# Editing a minibinder against a bacterial aldolase

The starting design was an 85-residue minibinder that laid its second and third helices across a mostly helical surface of fructose-bisphosphate aldolase from Pseudomonas gingeri. Every structure and binding outcome described here was computed rather than measured.

The target, possibly a single domain of the protein: MNTEHIPRRFIPMDSVSTELPVLYIDRNAPLVDLHACVSERMRAVNKLMTLFTCSKLSDSDPQDLGNIAAISRLLLQDASDVFDVIEIRGFESKRIEL

The starting binder: MREAEREFERMAREFEELFEESGAGEDPEVRRAFRLRRDLAERAFFLAELTEDPPLKEFYYRLMLENFEKPLEALRALVERRRRR

Folding the sequences together gives this model.
């Protein structure tokens, strides 16, 4: 029997400011919770994009626009990292078939 | 299926055209945010294409649309502002 087949449970998230990962995604989380995690981050970014496109952005400090972009990037990177796990889970479960 | 693929390609083409015209990529943080949206839209589309479960397939198509619709709206606004100058 091969004992080396156990997949890594905790998948590191990309970290902008640290040398080593600090945050991890539980690969064993229910798929519905992984989807919810992606969705809530996307909704948060959508709200920020609305600020970006509304007339109040013409009155905004340029540094505020940069801050909105940086916050969006962090949330989107988190969503992307969780989506990586969703894709791995889909492949392993064979729930995504051609 | 061909309809979903054509819709994806149309939105992706518009995204790339507006992204270039808007100048949004000049700020590195803005560029990365828009590129992540585009990437997530494409990945959600491919998952939707591969998924057989109808509610889940619908979820992935909706995720693709959300990742195009809001960024496209923002890019159109940026292009409109540049054209008025």
């Amino acid at each position: 029997m091969n004992t080396e087949h156990i997949p890594r449970r905790f998948i590191p998230m990309d970290s902008v400011s640290t040398e080593l990962p600090v945050l991890y995604i539980d690969r064993n989380a229910p798929l519905v919770d992984l989807h919810a995690c992606v969705s809530e981050r996307m909704r948060a970014v959508n709200k920020l994009m609305t600020l970006f496109t509304c007339s109040k952005l013409s009155d905004s400090d340029p540094q505020d626009l940069g801050n909105i972009a940086a916050i969006s990037r962090l949330l989107l990177q988190d969503a992307s990292d969780v989506f990586d796990v969703i894709e791995i889970r889909g492949f392993e479960s064979k729930r995504i078939e051609l | 299926m061909r309809e979903a693929e054509r819709e994806f390609e149309r939105m992706a083409r518009e995204f790339e055209e507006l992204f270039e015209e808007s100048g949004a990529g000049e700020d590195p943080e803005v560029r990365r945010a828009f590129r992540l949206r585009r990437d997530l839209a494409e990945r959600a589309f491919f998952l939707a294409e591969l998924t057989e479960d109808p509610p889940l397939k619908e979820f992935y198509y909706r995720l693709m649309l959300e990742n195009f619709e809001k960024p496209l709206e923002a890019l159109r606004a940026l292009v409109e502002r540049r054209r008025r100058r």

Binder helix 2 ran from target Ala69 and Arg73, past target Leu76, to target Phe83 and the acidic residues beside it. Helix 3 stretched from target His35 to target Phe52. Each new design was made from the incumbent, the best so far, and compared with it; edits carried forward only when a design replaced the incumbent. Below, target residues are always labelled as such, and all others belong to the binder.

1. With R43H, what we saw was looser predicted binding. Arg43 had formed salt bridges with target Asp84 and Glu87, hydrogen-bonded to target Ser80 and leaned on target Phe83. The variant could not be placed reliably, but histidine, shorter and mostly uncharged, probably could not sustain that network.

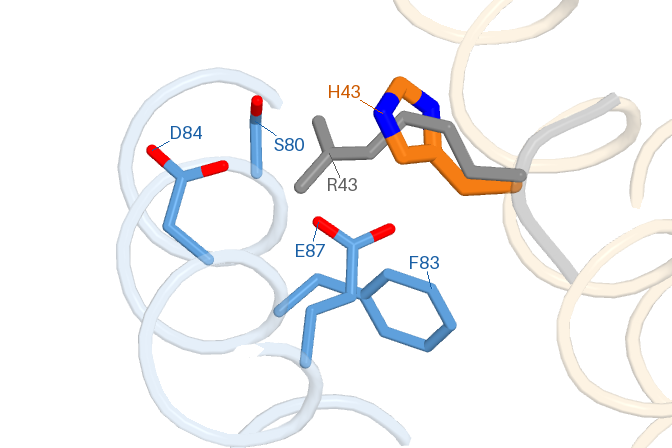
R43H laid onto the earlier pose, with the old side chain gray, the new one orange, and target Ser80, Phe83, Asp84 and Glu87 blue. Only one of the repeated predictions is pictured each time, with dashes for its possible hydrogen bonds; the text goes by what most predictions agree on, which may be fewer bonds.

2. Predicted binding with L36W worsened sharply. Leu36 had rested on target Leu76, and the variant had no dependable bound arrangement. Tryptophan's double ring may have been too bulky for this spot.

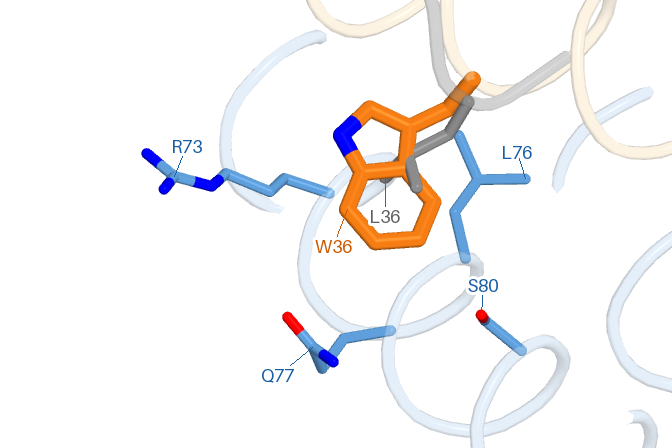
L36W beside target Arg73, Leu76, Gln77 and Ser80.

3. After A33R, L50Q and K70N, the binder showed a large loss in predicted affinity. Ala33 had grazed target Ala69, Ser72 and Leu76, while Leu50 met target Ile96 and Lys70 met target Asn46. Crowding by arginine or weaker nonpolar packing by glutamine could explain the loss, but the pose was uncertain and no edit was isolated.

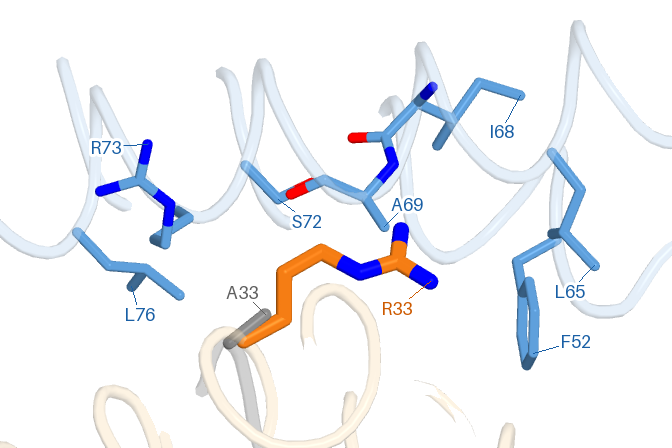
A33R laid onto the earlier pose, near target Ala69, Ser72 and Leu76.

4. Carrying R32A, the binder formed a far stronger predicted interaction than the incumbent did. Arg32 had held its positive charge close to that of target Arg73. Alanine still touched that residue, so the likely benefit was relief from repulsion. Elsewhere, Tyr60 picked up target Ile86 and Leu56 let go of target His35. This design became the incumbent.

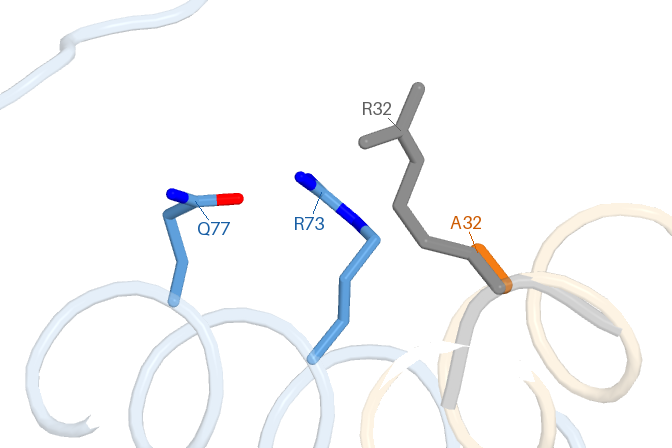
R32A beside target Arg73 and Gln77.

5. What F34W, R37E, Y60R and R81Q did, basically, was greatly reduce predicted binding. Phe34 had touched target Met49, while Arg37, Tyr60 and Arg81 had hydrogen-bonded to target Asn46, His35 and the Thr53 backbone, respectively. With so much changed and no trustworthy pose, the cause could not be assigned.

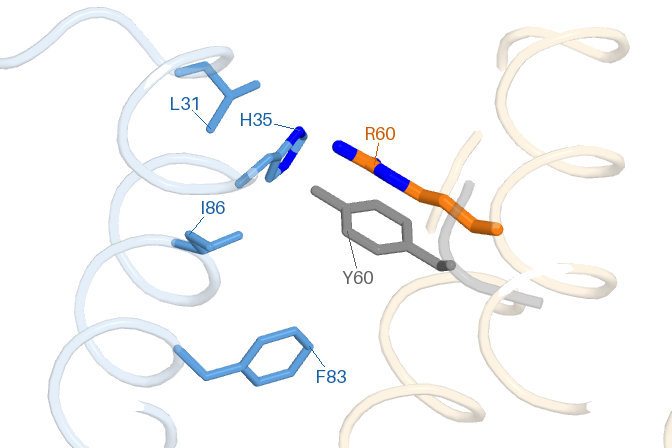
Y60R laid onto the earlier pose, near target His35, Phe83 and Ile86.

6. Introducing E17R, A44S, L47F and N67M gave tighter modelled binding. Leu47 had contacted target Phe83, whereas Phe47 also reached target His35 and Ile86, suggesting that the ring filled this patch better. Met67 kept the contact with target Met42, now with a nonpolar side chain. Ser44 only brushed the target, and Arg17 made no lasting contact. No single edit could claim the gain, and all four entered the new incumbent.

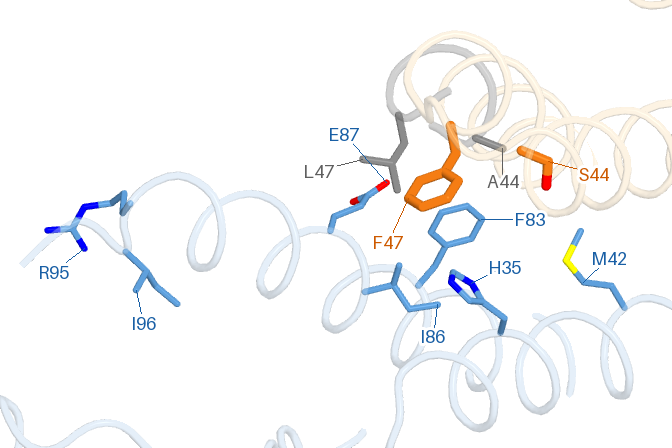
L47F and A44S among target His35, Met42, Phe83 and Ile86.

7. Computed binding with L63E held about level. Leu63 had nestled against target Ser39, Met42 and Arg43, whereas glutamate only skimmed that area. Glu66 lost its salt bridge to target Arg43, but new hydrogen bonds to the target backbone elsewhere may have compensated. The incumbent kept leucine.

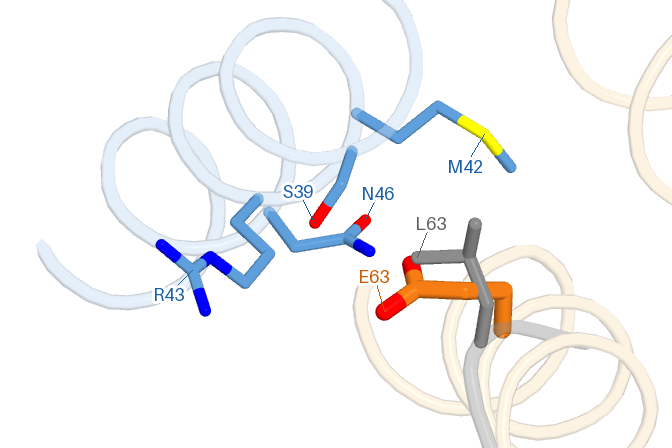
L63E beside target Ser39, Met42, Arg43 and Asn46.

8. After E29Q, predicted affinity was roughly on a par with the incumbent's. The salt bridge to target Arg73 became a hydrogen bond, and contacts with target Ala69 and Ala70 survived. A neutral polar partner apparently sufficed here, though the edit was not kept.

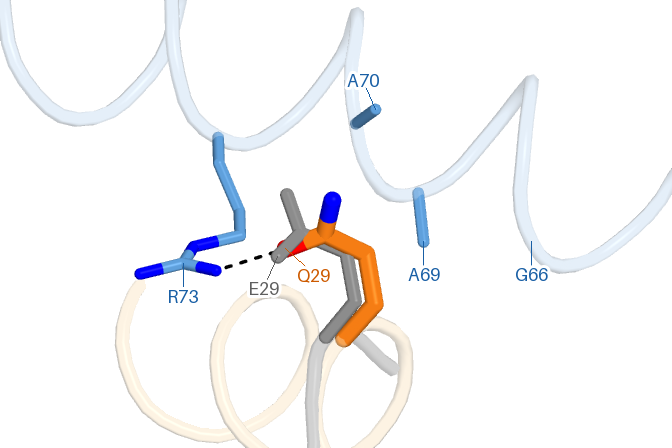
E29Q near target Ala69, Ala70 and Arg73.

9. Carrying V30M, S44V, Y60L and A74Y, the binder formed a much weaker predicted interaction. Val30 had sat against target Leu65 and Ala69, and Ala74 against target Met49, so larger replacements may have crowded them. Ser44 had made only glancing contact, and leucine could not reproduce Tyr60's hydrogen bond to target His35. No reliable pose emerged to help separate these possibilities.

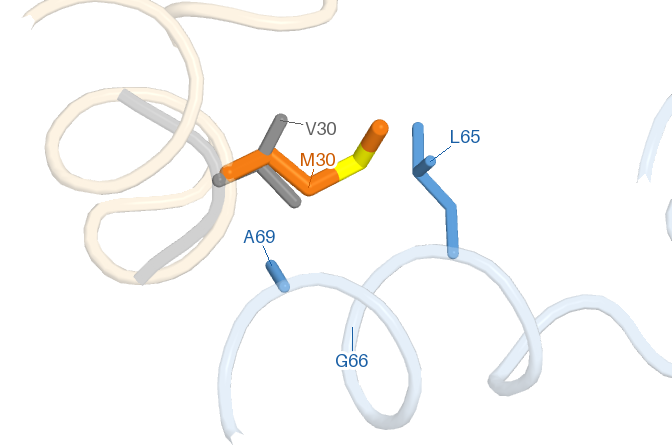
V30M laid onto the earlier pose, near target Leu65, Gly66 and Ala69.

10. What D27P did was reduce predicted binding. Asp27, in a loop, had merely grazed target Gly66, and proline made no stable contact. Nearby Glu29 lost both its contact with target Ala69 and its salt bridge to target Arg73. The rigid proline may have shifted the start of helix 2.

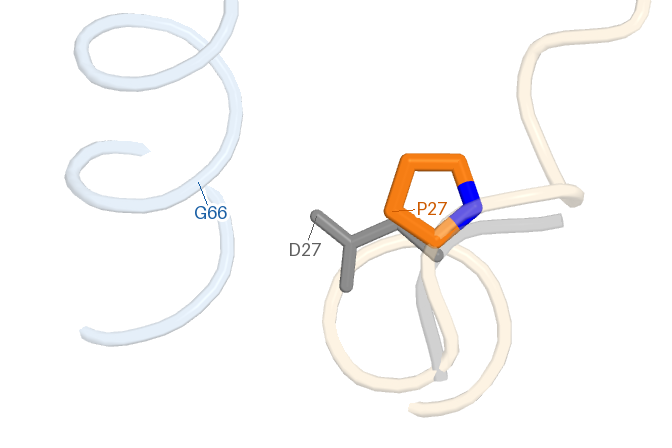
D27P near target Gly66.

11. Introducing F34R gave far looser computed binding. Phe34 had lain against target Met49, and the variant found no convincing placement. A charged side chain was probably costly in these nonpolar surroundings.

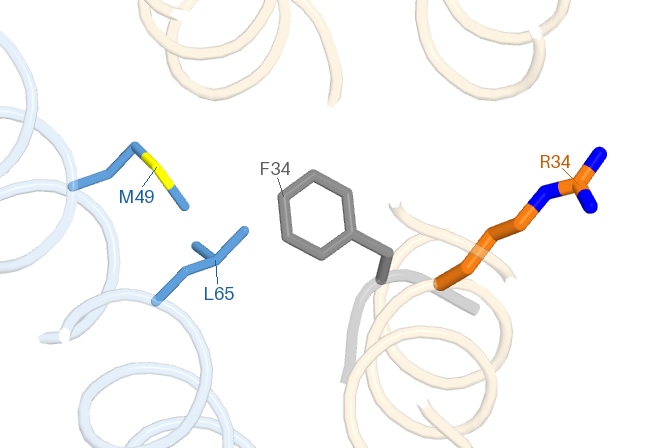
F34R laid onto the earlier pose, near target Met49 and Leu65.

12. Predicted binding with R37A, K70A and R85Q improved. Position 37 gave up its hydrogen bond to target Asn46, Ala70 still touched that residue, and position 85 had no lasting contact either way. Met67 gained target Val45 and Asn46, and Pro71 replaced Ala74 against target Met49. Trimming two long, charged side chains may have let the surfaces settle together, though the edits were not tested separately. All three joined the new incumbent.

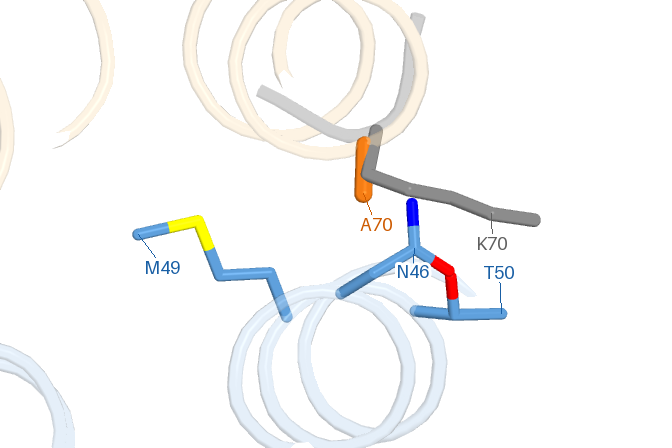
K70A beside target Asn46, Met49 and Thr50.

13. After L40P, L63Y and A74K, the binder showed a steep drop in expected affinity. Leu40 had contacted target Met42, Leu76, Ala79 and Ser80, and proline there could have disrupted both that packing and helix 2. However, Tyr63 also added bulk near target Met42, and Lys74 added charge near target Phe52. The pose was uncertain, as was each edit's share.

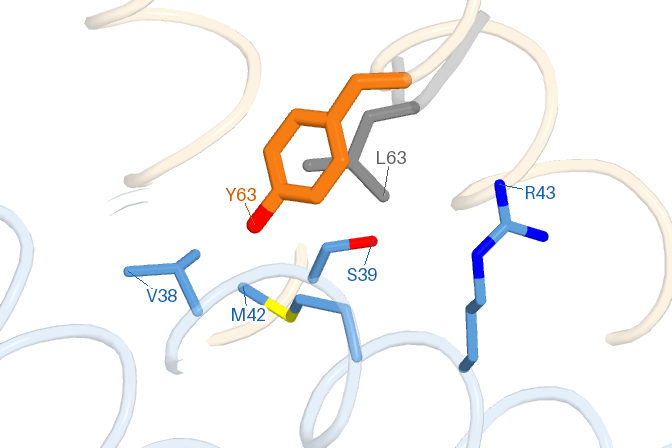
L63Y near target Val38, Ser39, Met42 and Arg43.

14. Carrying L36Y, the binder roughly matched the incumbent in predicted binding. Tyrosine retained leucine's contacts with target Arg73, Leu76 and Gln77 and added target Ser80. A single ring thus seemed to fit where tryptophan, in an earlier background, had fared badly. Leu36 stayed.

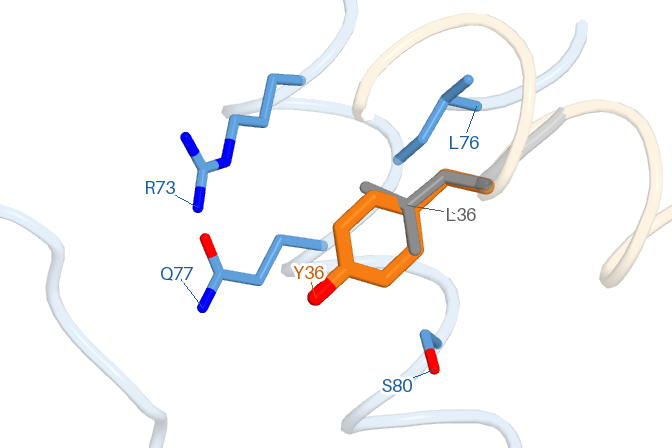
L36Y beside target Arg73, Leu76, Gln77 and Ser80.

15. What E29S, A33R, R62D and E73A did was cut modelled binding severely. Ser29 lacked the salt bridge to target Arg73, and Arg33 reached target Met49 and Ser72 instead of target Ala69. Val30 and Phe34 both lost their packing, as though arginine had wedged that end open. Positions 62 and 73 lost only faint contacts, although their edits could also have contributed.

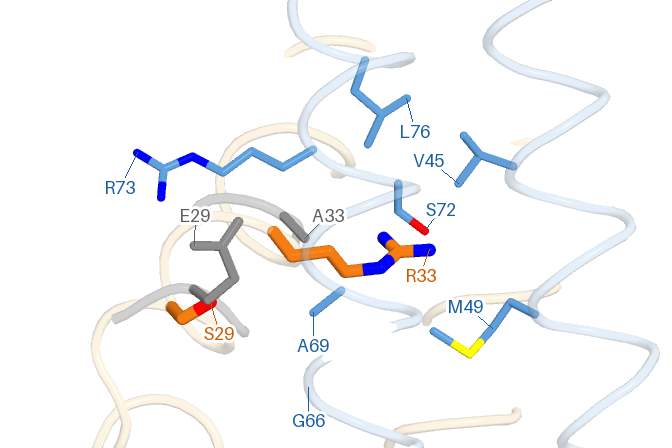
A33R and E29S among target Met49, Ala69, Ser72 and Arg73.

16. With E29D, L56S, F59W and Y60R, we saw much looser predicted binding. The shorter Asp29 no longer paired with target Arg73. Trp59 still touched target His35 and Arg60 hydrogen-bonded to it, but positions 47, 56 and 60 stopped packing against it, and position 60 also lost target Phe83. Damage at either end of the interface, or both, could have been responsible.

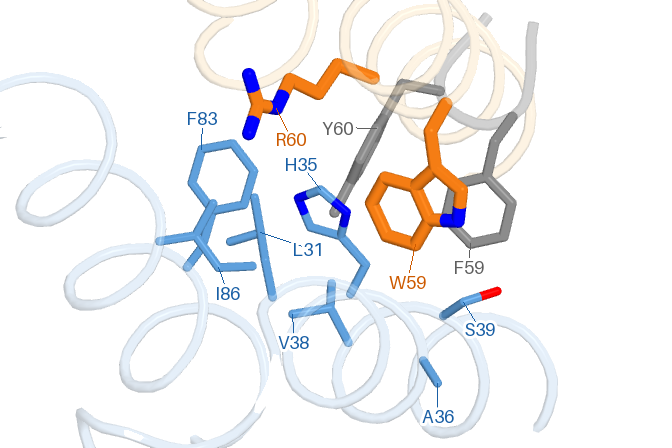
Y60R and F59W near target His35, Ser39, Phe83 and Ile86.

17. Predicted binding with F34Y held roughly steady. Tyrosine lost the contact with target Met49, but Ala70 picked that residue up and Ala74 gained target Phe52. Set beside F34R, this suggested that an uncharged ring mattered more than that particular contact. The incumbent was unchanged.

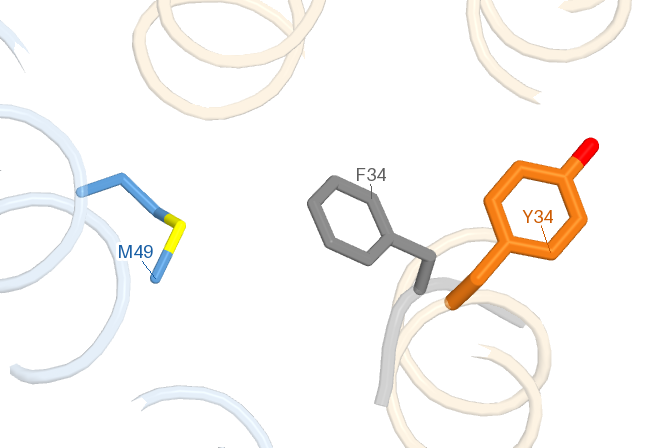
F34Y near target Met49.

The best overall was design 12, predicted to bind far better than the start, with a confidently modelled interface. It carried E17R, R32A, R37A, A44S, L47F, N67M, K70A and R85Q.

Its sequence: MREAEREFERMAREFERLFEESGAGEDPEVRAAFRLARDLAERSFFFAELTEDPPLKEFYYRLMLEMFEAPLEALRALVERRRRQ

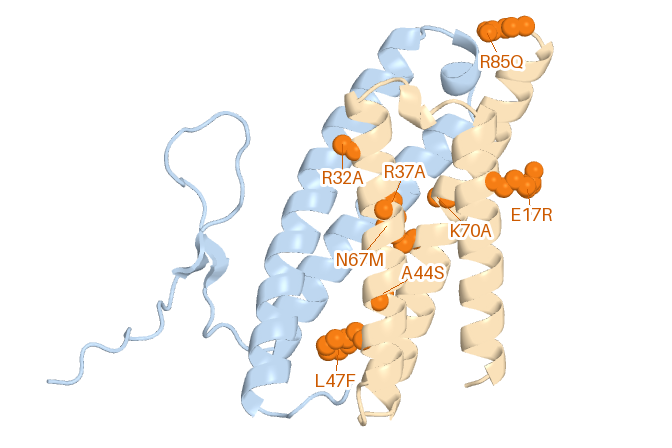
The final complex, with the target pale blue, the binder pale orange, and side chains that differ from the start as orange spheres.

For this target, the predictions favored a largely nonpolar face with polar groups in select places. Leu36, Leu40 and Met67 covered the middle, around target Met42 and Leu76. Aromatic Phe47, Phe59 and Tyr60 gathered around target His35, with Phe47 and Tyr60 also meeting target Phe83. Arginine suited position 43, opposite target Asp84 and Glu87, while either glutamate or glutamine at 29 could partner target Arg73. Position 34 accepted phenylalanine or tyrosine, 36 leucine or tyrosine, and 63 leucine or glutamate. Alanine was favored at 32 and, as part of a group, at 37 and 70.

The predictions argued against arginine at 32 or 34, histidine at 43, tryptophan at 36 and proline at 27. Arginine at 33, proline at 40 and replacements for Tyr60 also looked best avoided, though they appeared only alongside other edits.